# A nanobody against a helix-and-loop patch of EthD

The surface this nanobody covers on ethyl tert-butyl ether degradation protein EthD, from Nectriaceae, is built from two stretches that lie far apart in sequence. One is mostly loop and mixes aspartates with aromatic side chains. The other runs from a largely hydrophobic piece of helix into a serine-containing loop.

Target sequence: MPANTTILYPKLRDDAWFDLDYYVSKHMALVADKWAPFGLLNWQVLKFVADDGHEPEYSIGAFCTWESLEGAKEAISSPESKIIFQDIVNFSSIKPLHMMATIEGGASVGQ

Starting nanobody (VHH, 113 residues): QVQLQESGGGLVQAGGSLRLSCAASGNIDAVKAMGWYRQAPGKEREFVAAIPNDGRTYYADSVKGRFTISRDNAKNTVYLQMNSLKPEDTAVYYCASVLGDYWGQGTQVTVSS

Predicted starting complex, target first:
């Protein structure tokens, strides 16, 4: 059963920095290389935007889809994840939040 | 456990320069990615500069072109070269690990007009 992992970086404050270009081009390439053997299917990085007068609580999100929840759990607990975690300091002064999920529904619209 | 010690602060006239140092001791593998922050009286702490493990550098817009962060890995020391100083740069400057787990005690920088 497909699964998702979600990573959220809180809204940047004056005492914070985040290198989005490194995250997308370097960090996520590292993630894909190390986690593909565990069933990582795809990833998206989102930059959250203000909605007219409404600032988001998070600035950046990463959303990964997996073949299975078991694969995602194996990946995250593996020695390969150590290098991924150690790379965070190369792009972020912010500690992320992360969650795992089962995918409980989905569809393509207009097919 | 890590200890961070800043030095090099002081009083300087506007347009002058100072070089801050941050020496790390203890488990130095925990502090290779480092940054500088500052806090003026009555204001929130703000980011100044960072140097991650891979040696790239990041700066707040207010200091770009005037400040340079660097690292000497042999000495486990991070530097902040501050040029063209302005009265608005007056603050206590703190050295810290990038994710904020370790902080120095701070060094005062005062820029007179």
């Amino acid at each position: 059963m497909p699964a998702n992992t979600t990573i959220l970086y809180p809204k940047l404050r004056d005492d914070a920095w985040f290198d989005l270009d490194y995250y997308v081009s370097k960090h996520m390439a590292l993630v894909a290389d190390k986690w593909a053997p565990f069933g990582l299917l795809n990833w998206q990085v989102l930059k959250f935007v203000a909605d007219d007068g409404h600032e988001p609580e998070y600035s950046i999100g990463a959303f990964c889809t997996w073949e299975s929840l078991e694969g995602a759990k194996e990946a995250i607990s593996s020695p390969e994840s150590k290098i991924i975690f150690q790379d965070i300091v190369n792009f972020s002064s912010i500690k992320p939040l992360h969650m795992m999920a089962t995918i409980e529904g989905g569809a393509s619209v207009g097919q | 456990q890590v200890q961070l010690q800043e030095s090099g602060g002081g009083l300087v006239q506007a347009g002058g320069s100072l070089r801050l140092s941050c020496a790390a001791s203890g488990n130095i593998d925990a502090v290779k990615a480092m940054g500088w922050y500052r806090q003026a009286p009555g204001k929130e702490r703000e980011f100044v500069a960072a140097i991650p493990n891979d040696g790239r550098t990041y700066y707040a817009d207010s200091v770009k072109g005037r400040f340079t962060i660097s690292r000497d890995n042999a000495k486990n020391t991070v530097y902040l070269q501050m040029n063209s100083l302005k009265p608005e740069d007056t603050a206590v400057y703190y050295c810290a690990s990038v994710l904020g787990d370790y902080w120095g005690q701070g060094t005062q920088v005062t820029v007179s007009s």

On the target, the first stretch contributes loop residues Asp14 to Trp17 and Asp19, along with helical Tyr22. The second contributes helical Ile88 to Phe91 and loop residues Ser92 to Lys95. Numbering is sequential along each chain and follows no antibody scheme.

All structures and binding outcomes here are in silico predictions, based on how a model rates the interface, and none is measured. Each candidate is made from the best design so far, the incumbent, and compared with it.

## 1. R56T

Predicted affinity for the target decreases with R56T, relative to the starting design. The substitution replaces a long, positively charged CDR2 side chain with a short, neutral one. Neither nanobody is placed reliably on the target, so the loss cannot be traced to a contact. The binder keeps Arg56.

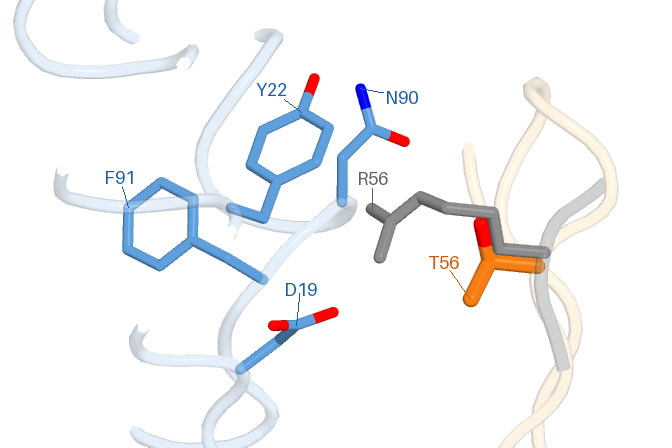
R56T in close-up, with the old side chain in gray, the new one in orange, and target residues Asp19, Tyr22, Asn90 and Phe91 in blue. Each close-up shows one of several predicted models, with close polar atoms joined by dashes; only those that persist from model to model count as bonds in the text.

## 2. D54G+Y58K

Against the incumbent, the D54G+Y58K candidate ties on predicted affinity. CDR2 gives up an acid and exchanges an aromatic ring for a lysine, becoming more positive and probably more flexible. The binding mode remains undefined, and neither substitution is carried forward.

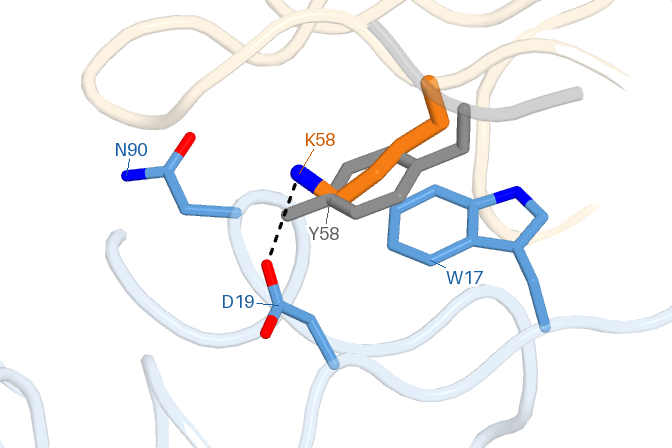
The Y58K substitution, with target residues Trp17, Asp19 and Asn90.

## 3. V98Y+L99T

The V98Y+L99T candidate is predicted to bind less strongly than the incumbent. In CDR3, a large aromatic replaces a valine, and a small polar residue replaces the neighbouring leucine. With no trustworthy complex before or after, either change could be responsible. The starting design stays.

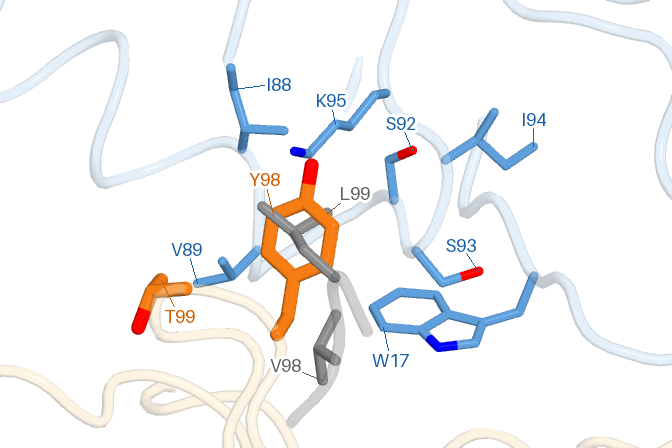
V98Y+L99T, shown with target residues including Trp17, Ile88, Val89 and Ser93.

## 4. L99F+D101Q

The computed binding outcome for L99F+D101Q, compared with the incumbent, is a wash. Binder position 99 stays hydrophobic but becomes aromatic, while position 101 loses its negative charge. These CDR3 changes leave the nanobody without a settled orientation on the target, and both are dropped.

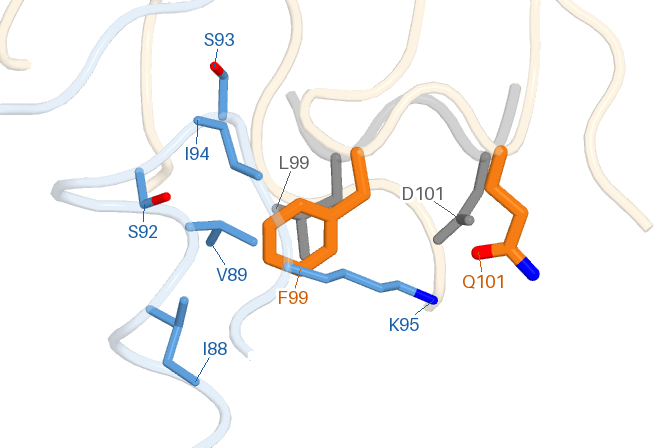
L99F+D101Q, with target residues Ile88, Val89 and Ser92 to Lys95.

## 5. P52S+N53G

The P52S+N53G form is expected to grip the target less tightly than the incumbent. Removing a proline and adding a glycine both give the CDR2 backbone more freedom, which may make the loop costlier to order on binding. That is an inference from chemistry alone, since neither design docks convincingly. The incumbent is unchanged.

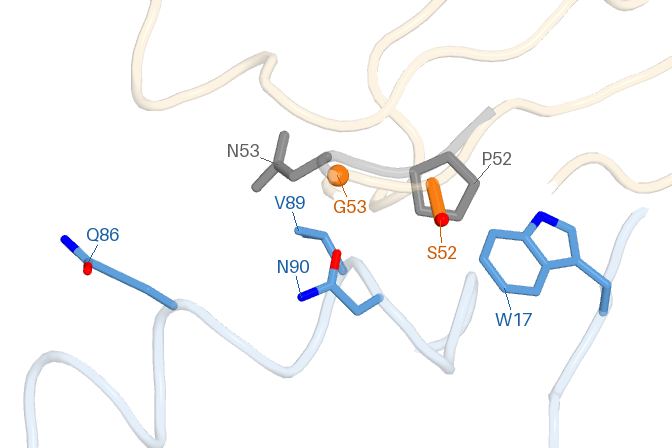
P52S+N53G, with target residues Trp17, Gln86, Val89 and Asn90.

## 6. V98P+G100D

With V98P+G100D, predicted affinity increases greatly over the incumbent. For the first time, the nanobody takes up a well-defined position on the target. The two new CDR3 residues do little there directly: Pro98 only grazes target Ser93, and Asp100 has no persistent partner.

Their contacts therefore do not explain so large a gain. Proline restricts the backbone, and replacing a glycine also removes freedom, so the pair may shape CDR3 to present the intervening Leu99. That leucine lies against target Ile88, Val89, Ser93, Ile94 and Lys95. The credit cannot be divided between the substitutions, and both go forward in the new incumbent.

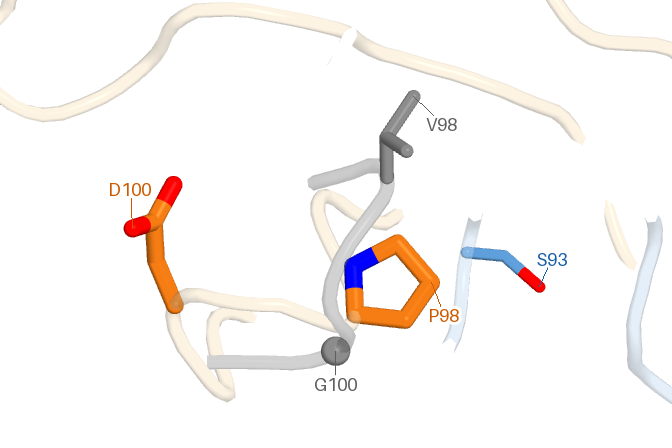
V98P+G100D beside target Ser93, with the old binder laid onto the new pose.

## 7. A33F+N53Y

Against the incumbent, A33F+N53Y loses heavily on predicted affinity. Before the change, Ala33 in CDR1 rests against target Val89, and Asn53 in CDR2 uses its backbone to hydrogen-bond to target Asn90. Afterwards, no reliable complex emerges. Two aromatic rings may be too bulky where the binder approaches the target helix so closely, though neither is tested alone. Both are discarded.

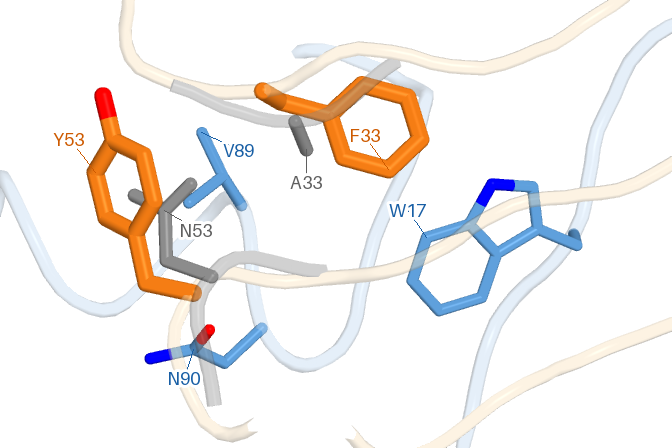
A33F+N53Y, with target residues Trp17, Val89 and Asn90.

## 8. A33P+R56G

The A33P+R56G candidate is predicted to bind far less strongly than the incumbent. In the incumbent's CDR2, Arg56 links both stretches of the target: it forms a salt bridge with Asp19, lies against Tyr22 and hydrogen-bonds to the backbone of Asn90.

Glycine has no side chain for any of these jobs, and proline at binder position 33 may also distort CDR1 beside target Val89. Either could explain why the defined binding mode disappears. The incumbent stands.

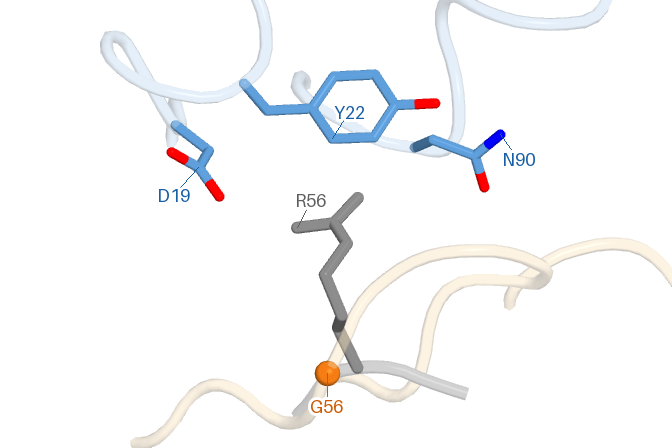
The R56G substitution, with target residues Asp19, Tyr22 and Asn90.

## 9. D54M

For D54M, the modelled binding outcome relative to the incumbent is a loss. Asp54 in CDR2 only brushes target Tyr22 and Asn90, whereas Met54 packs against that asparagine and hydrogen-bonds to it through its own backbone. However, binder Arg56 loses its hydrogen bond to the backbone of target Asn90.

The aspartate may help position the nearby arginine, perhaps through its charge, and that role could be worth more than the added packing. The binder keeps Asp54.

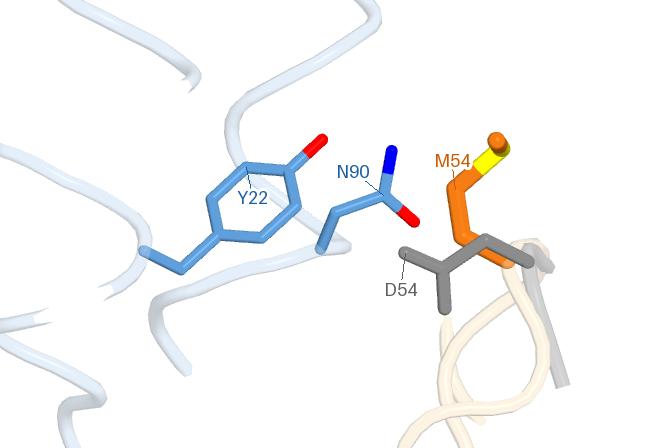
D54M, with target residues Tyr22 and Asn90.

## 10. D54V+R56N

The D54V+R56N form is predicted to hold the target less tightly than the incumbent. Like methionine, binder Val54 gains packing and a main-chain hydrogen bond with target Asn90. Binder Asn56, though, only just reaches target Asp19, and the arginine's salt bridge, aromatic packing and hydrogen bond are gone. A shorter, neutral side chain seems unable to span the site, although the change at position 54 may share the blame. Neither is kept.

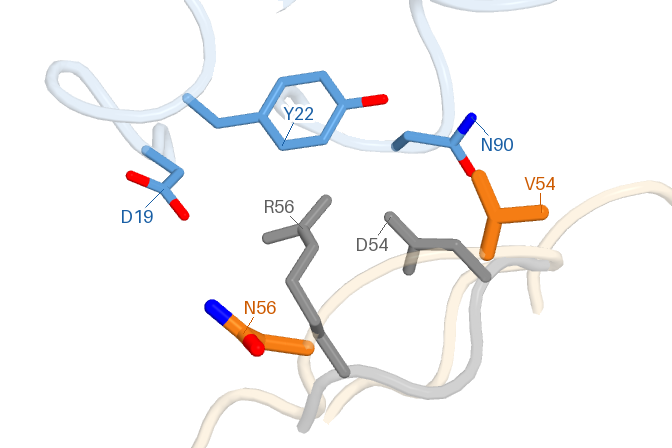
D54V+R56N, with target residues Asp19, Tyr22 and Asn90.

## 11. P52S+L99I

Following P52S+L99I, computed affinity falls far below the incumbent's. Pro52 in CDR2 ordinarily sits against target Trp17 and Asn90, while Leu99 in CDR3 covers the target's Ile88, Val89 and Ser93 to Lys95. The candidate has no dependable placement.

Serine gives up the proline's rigid, nonpolar ring. Isoleucine branches closer to the backbone than leucine and may fit the same surface poorly. The two effects cannot be separated, and both substitutions are dropped.

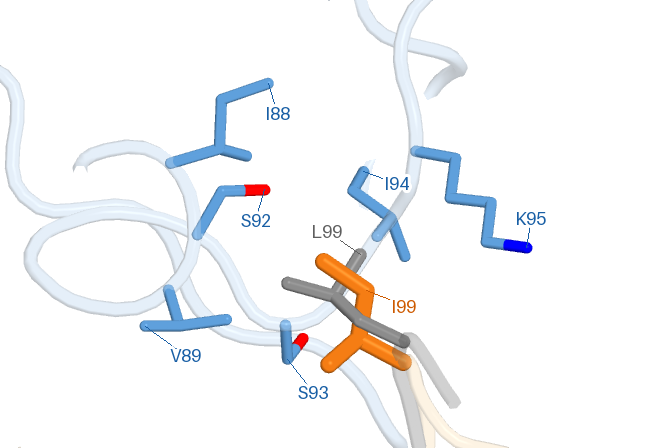
The L99I substitution, with target residues Ile88, Val89 and Ser92 to Lys95.

## 12. R56K+Y58F

Set against the incumbent, R56K+Y58F loses on predicted affinity by a wide margin. Both CDR2 substitutions look conservative, yet the nanobody's position becomes uncertain. Lysine retains the charge of Arg56 but lacks the flat guanidinium group that can engage several partners at once. Binder Tyr58 packs against target Trp17 and Asp19 and hydrogen-bonds to the latter, a bond phenylalanine's ring cannot make.

Altering both partners of target Asp19 together may be the difficulty. The incumbent remains.

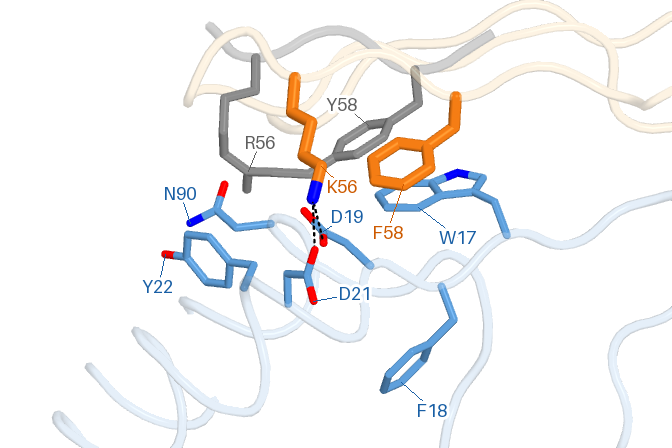
R56K+Y58F, with target residues including Trp17, Asp19, Tyr22 and Asn90.

## 13. I28T+D54G

The I28T+D54G candidate is expected to bind less strongly than the incumbent. Position 28 in CDR1 makes no lasting target contact as either residue, and binder Gly54 only skims target Asn90. As with D54M, binder Arg56 loses its hydrogen bond to that asparagine's backbone.

The repeat suggests a supporting role for Asp54, though an effect of I28T cannot be excluded. The earlier tie involving D54G came in a design with no defined interface to disturb. This pair is not retained.

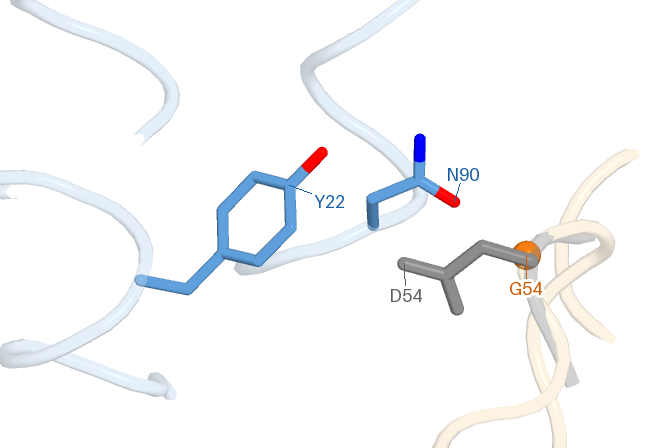
The D54G substitution, with target residues Tyr22 and Asn90.

## 14. A30I

In predicted binding, A30I is a wash against the incumbent. Neither alanine nor isoleucine at this CDR1 position engages the target consistently, so the added hydrophobic bulk apparently has nothing to bury itself against. The binder keeps Ala30.

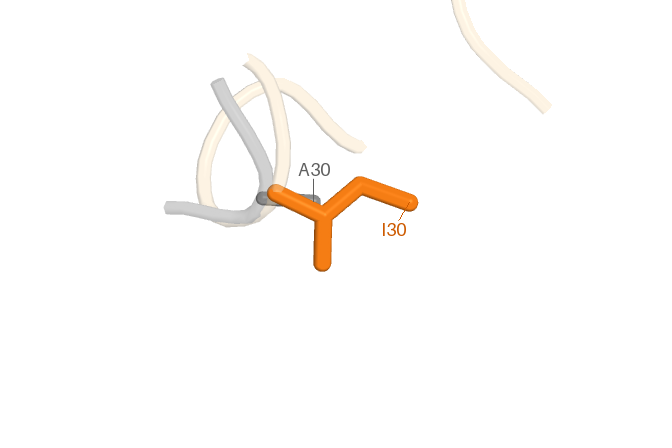
A30I, with no target residue close enough to be drawn.

## 15. A33N+Y58I

The A33N+Y58I form is predicted to grip the target more tightly than the incumbent. In CDR1, Asn33 preserves the alanine's contact with target Val89, reaches target Trp17, and hydrogen-bonds to the target backbone at Val89 and Ser92. In CDR2, Ile58 still lies against target Trp17 but gives up the tyrosine's packing and hydrogen bond with target Asp19.

Elsewhere, binder framework Tyr37 gains a hydrogen bond to target Trp17, and binder Asn53 gains packing against target Val89. A compact amide plausibly suits the exposed backbone here, though the gain belongs to the pair. The Tyr58 hydroxyl is evidently dispensable in this combination, which becomes the incumbent.

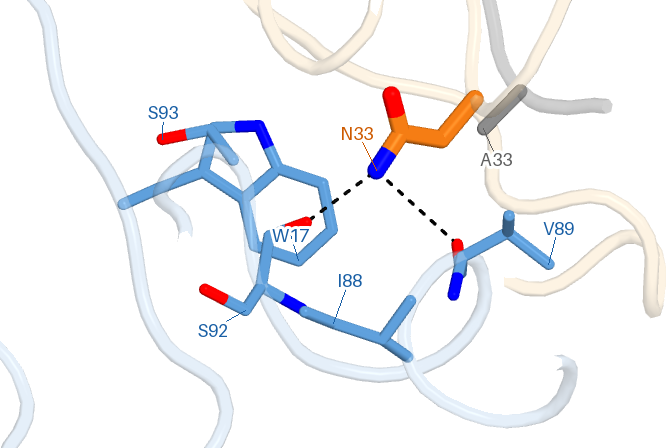
The A33N substitution, with target residues Trp17, Ile88, Val89, Ser92 and Ser93.

## 16. A50T

Modelled affinity increases with A50T, taking the incumbent as reference. Both alanine and threonine at this CDR2 position contact target Trp17, and the slightly larger threonine may fill the space beside the indole more completely.

Meanwhile, binder Asn33 loses its packing against target Trp17 and Val89 and its bond to the Ser92 backbone, retaining the bond to the Val89 backbone. The contacts alone thus do not account for the improvement. Thr50 joins the incumbent.

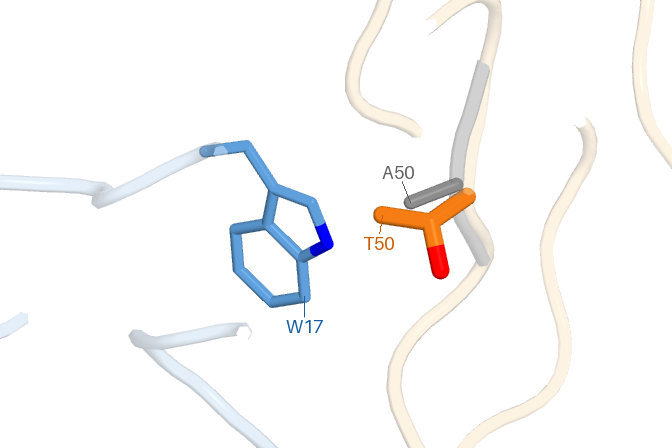
A50T beside target Trp17.

## 17. A30I

Against the updated incumbent, A30I ties on predicted affinity. Binder position 30 again finds no stable partner on the target. Small shifts occur elsewhere and may offset one another: binder Asn33 and Leu99 pick up packing against target Val89 and Lys95, respectively, while binder Lys32 loses its packing against Val89. The substitution is left out.

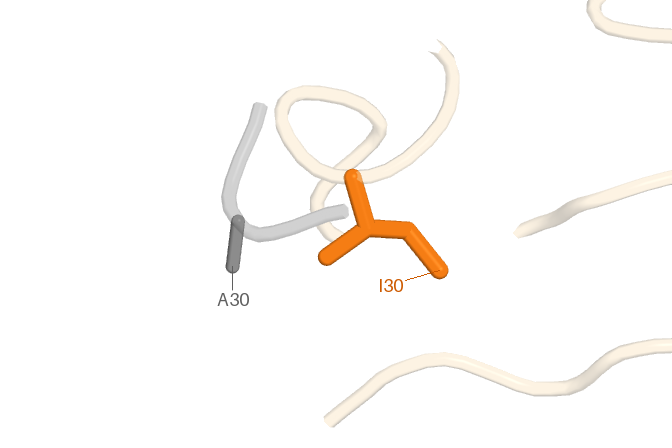
A30I with the old binder laid onto the new pose and no target residue near enough to be drawn.

## What this target wants from a binder

The best design is candidate 16, which carries A33N+A50T+Y58I+V98P+G100D. It is predicted to bind far more strongly than the starting nanobody, and its interface is modelled with confidence.

Final sequence: QVQLQESGGGLVQAGGSLRLSCAASGNIDAVKNMGWYRQAPGKEREFVATIPNDGRTIYADSVKGRFTISRDNAKNTVYLQMNSLKPEDTAVYYCASPLDDYWGQGTQVTVSS

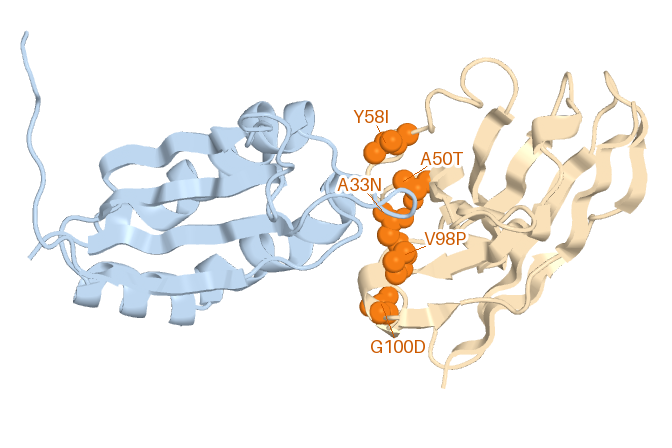
The whole final complex, with the target in pale blue, the binder in pale orange, and side chains that differ from the start as orange spheres.

The predictions favor a binder that surrounds target Trp17 with close packing. Framework Phe47 supplies an aromatic ring, CDR2 supplies the branched Thr50 and Ile58, and framework Tyr37 adds a hydrogen bond. The framework also meets the adjacent acids: binder Arg45 forms a salt bridge with target Asp15, binder Glu46 lies against target Asp14, and the Phe47 backbone hydrogen-bonds to that of Asp14. These framework residues are never varied, so their importance rests on the modelled structure alone.

Between the two target stretches, the predictions favor arginine at binder position 56, where it joins target Asp19, Tyr22 and Asn90, probably supported by binder Asp54. Along the target helix they favor compact residues, with binder Pro52 and the Asn53 backbone meeting target Asn90, and binder Asn33 bonding to the backbone of target Val89. Binder Lys32 adds packing against that valine. In CDR3, the preferred arrangement is a hydrophobic Leu99 against target Ile88, Val89, Ser93 and Ile94, flanked by Pro98 and Asp100, which may hold the loop in shape.

The predictions argue against replacing binder Arg56 or Asp54, even when the replacement adds a contact. They also disfavor aromatics at binder positions 33 and 53, proline at 33, serine at 52, and threonine or isoleucine at 99, although that evidence comes entirely from paired substitutions. Extra hydrophobic bulk at binder position 30, off the contact surface, brings no predicted benefit.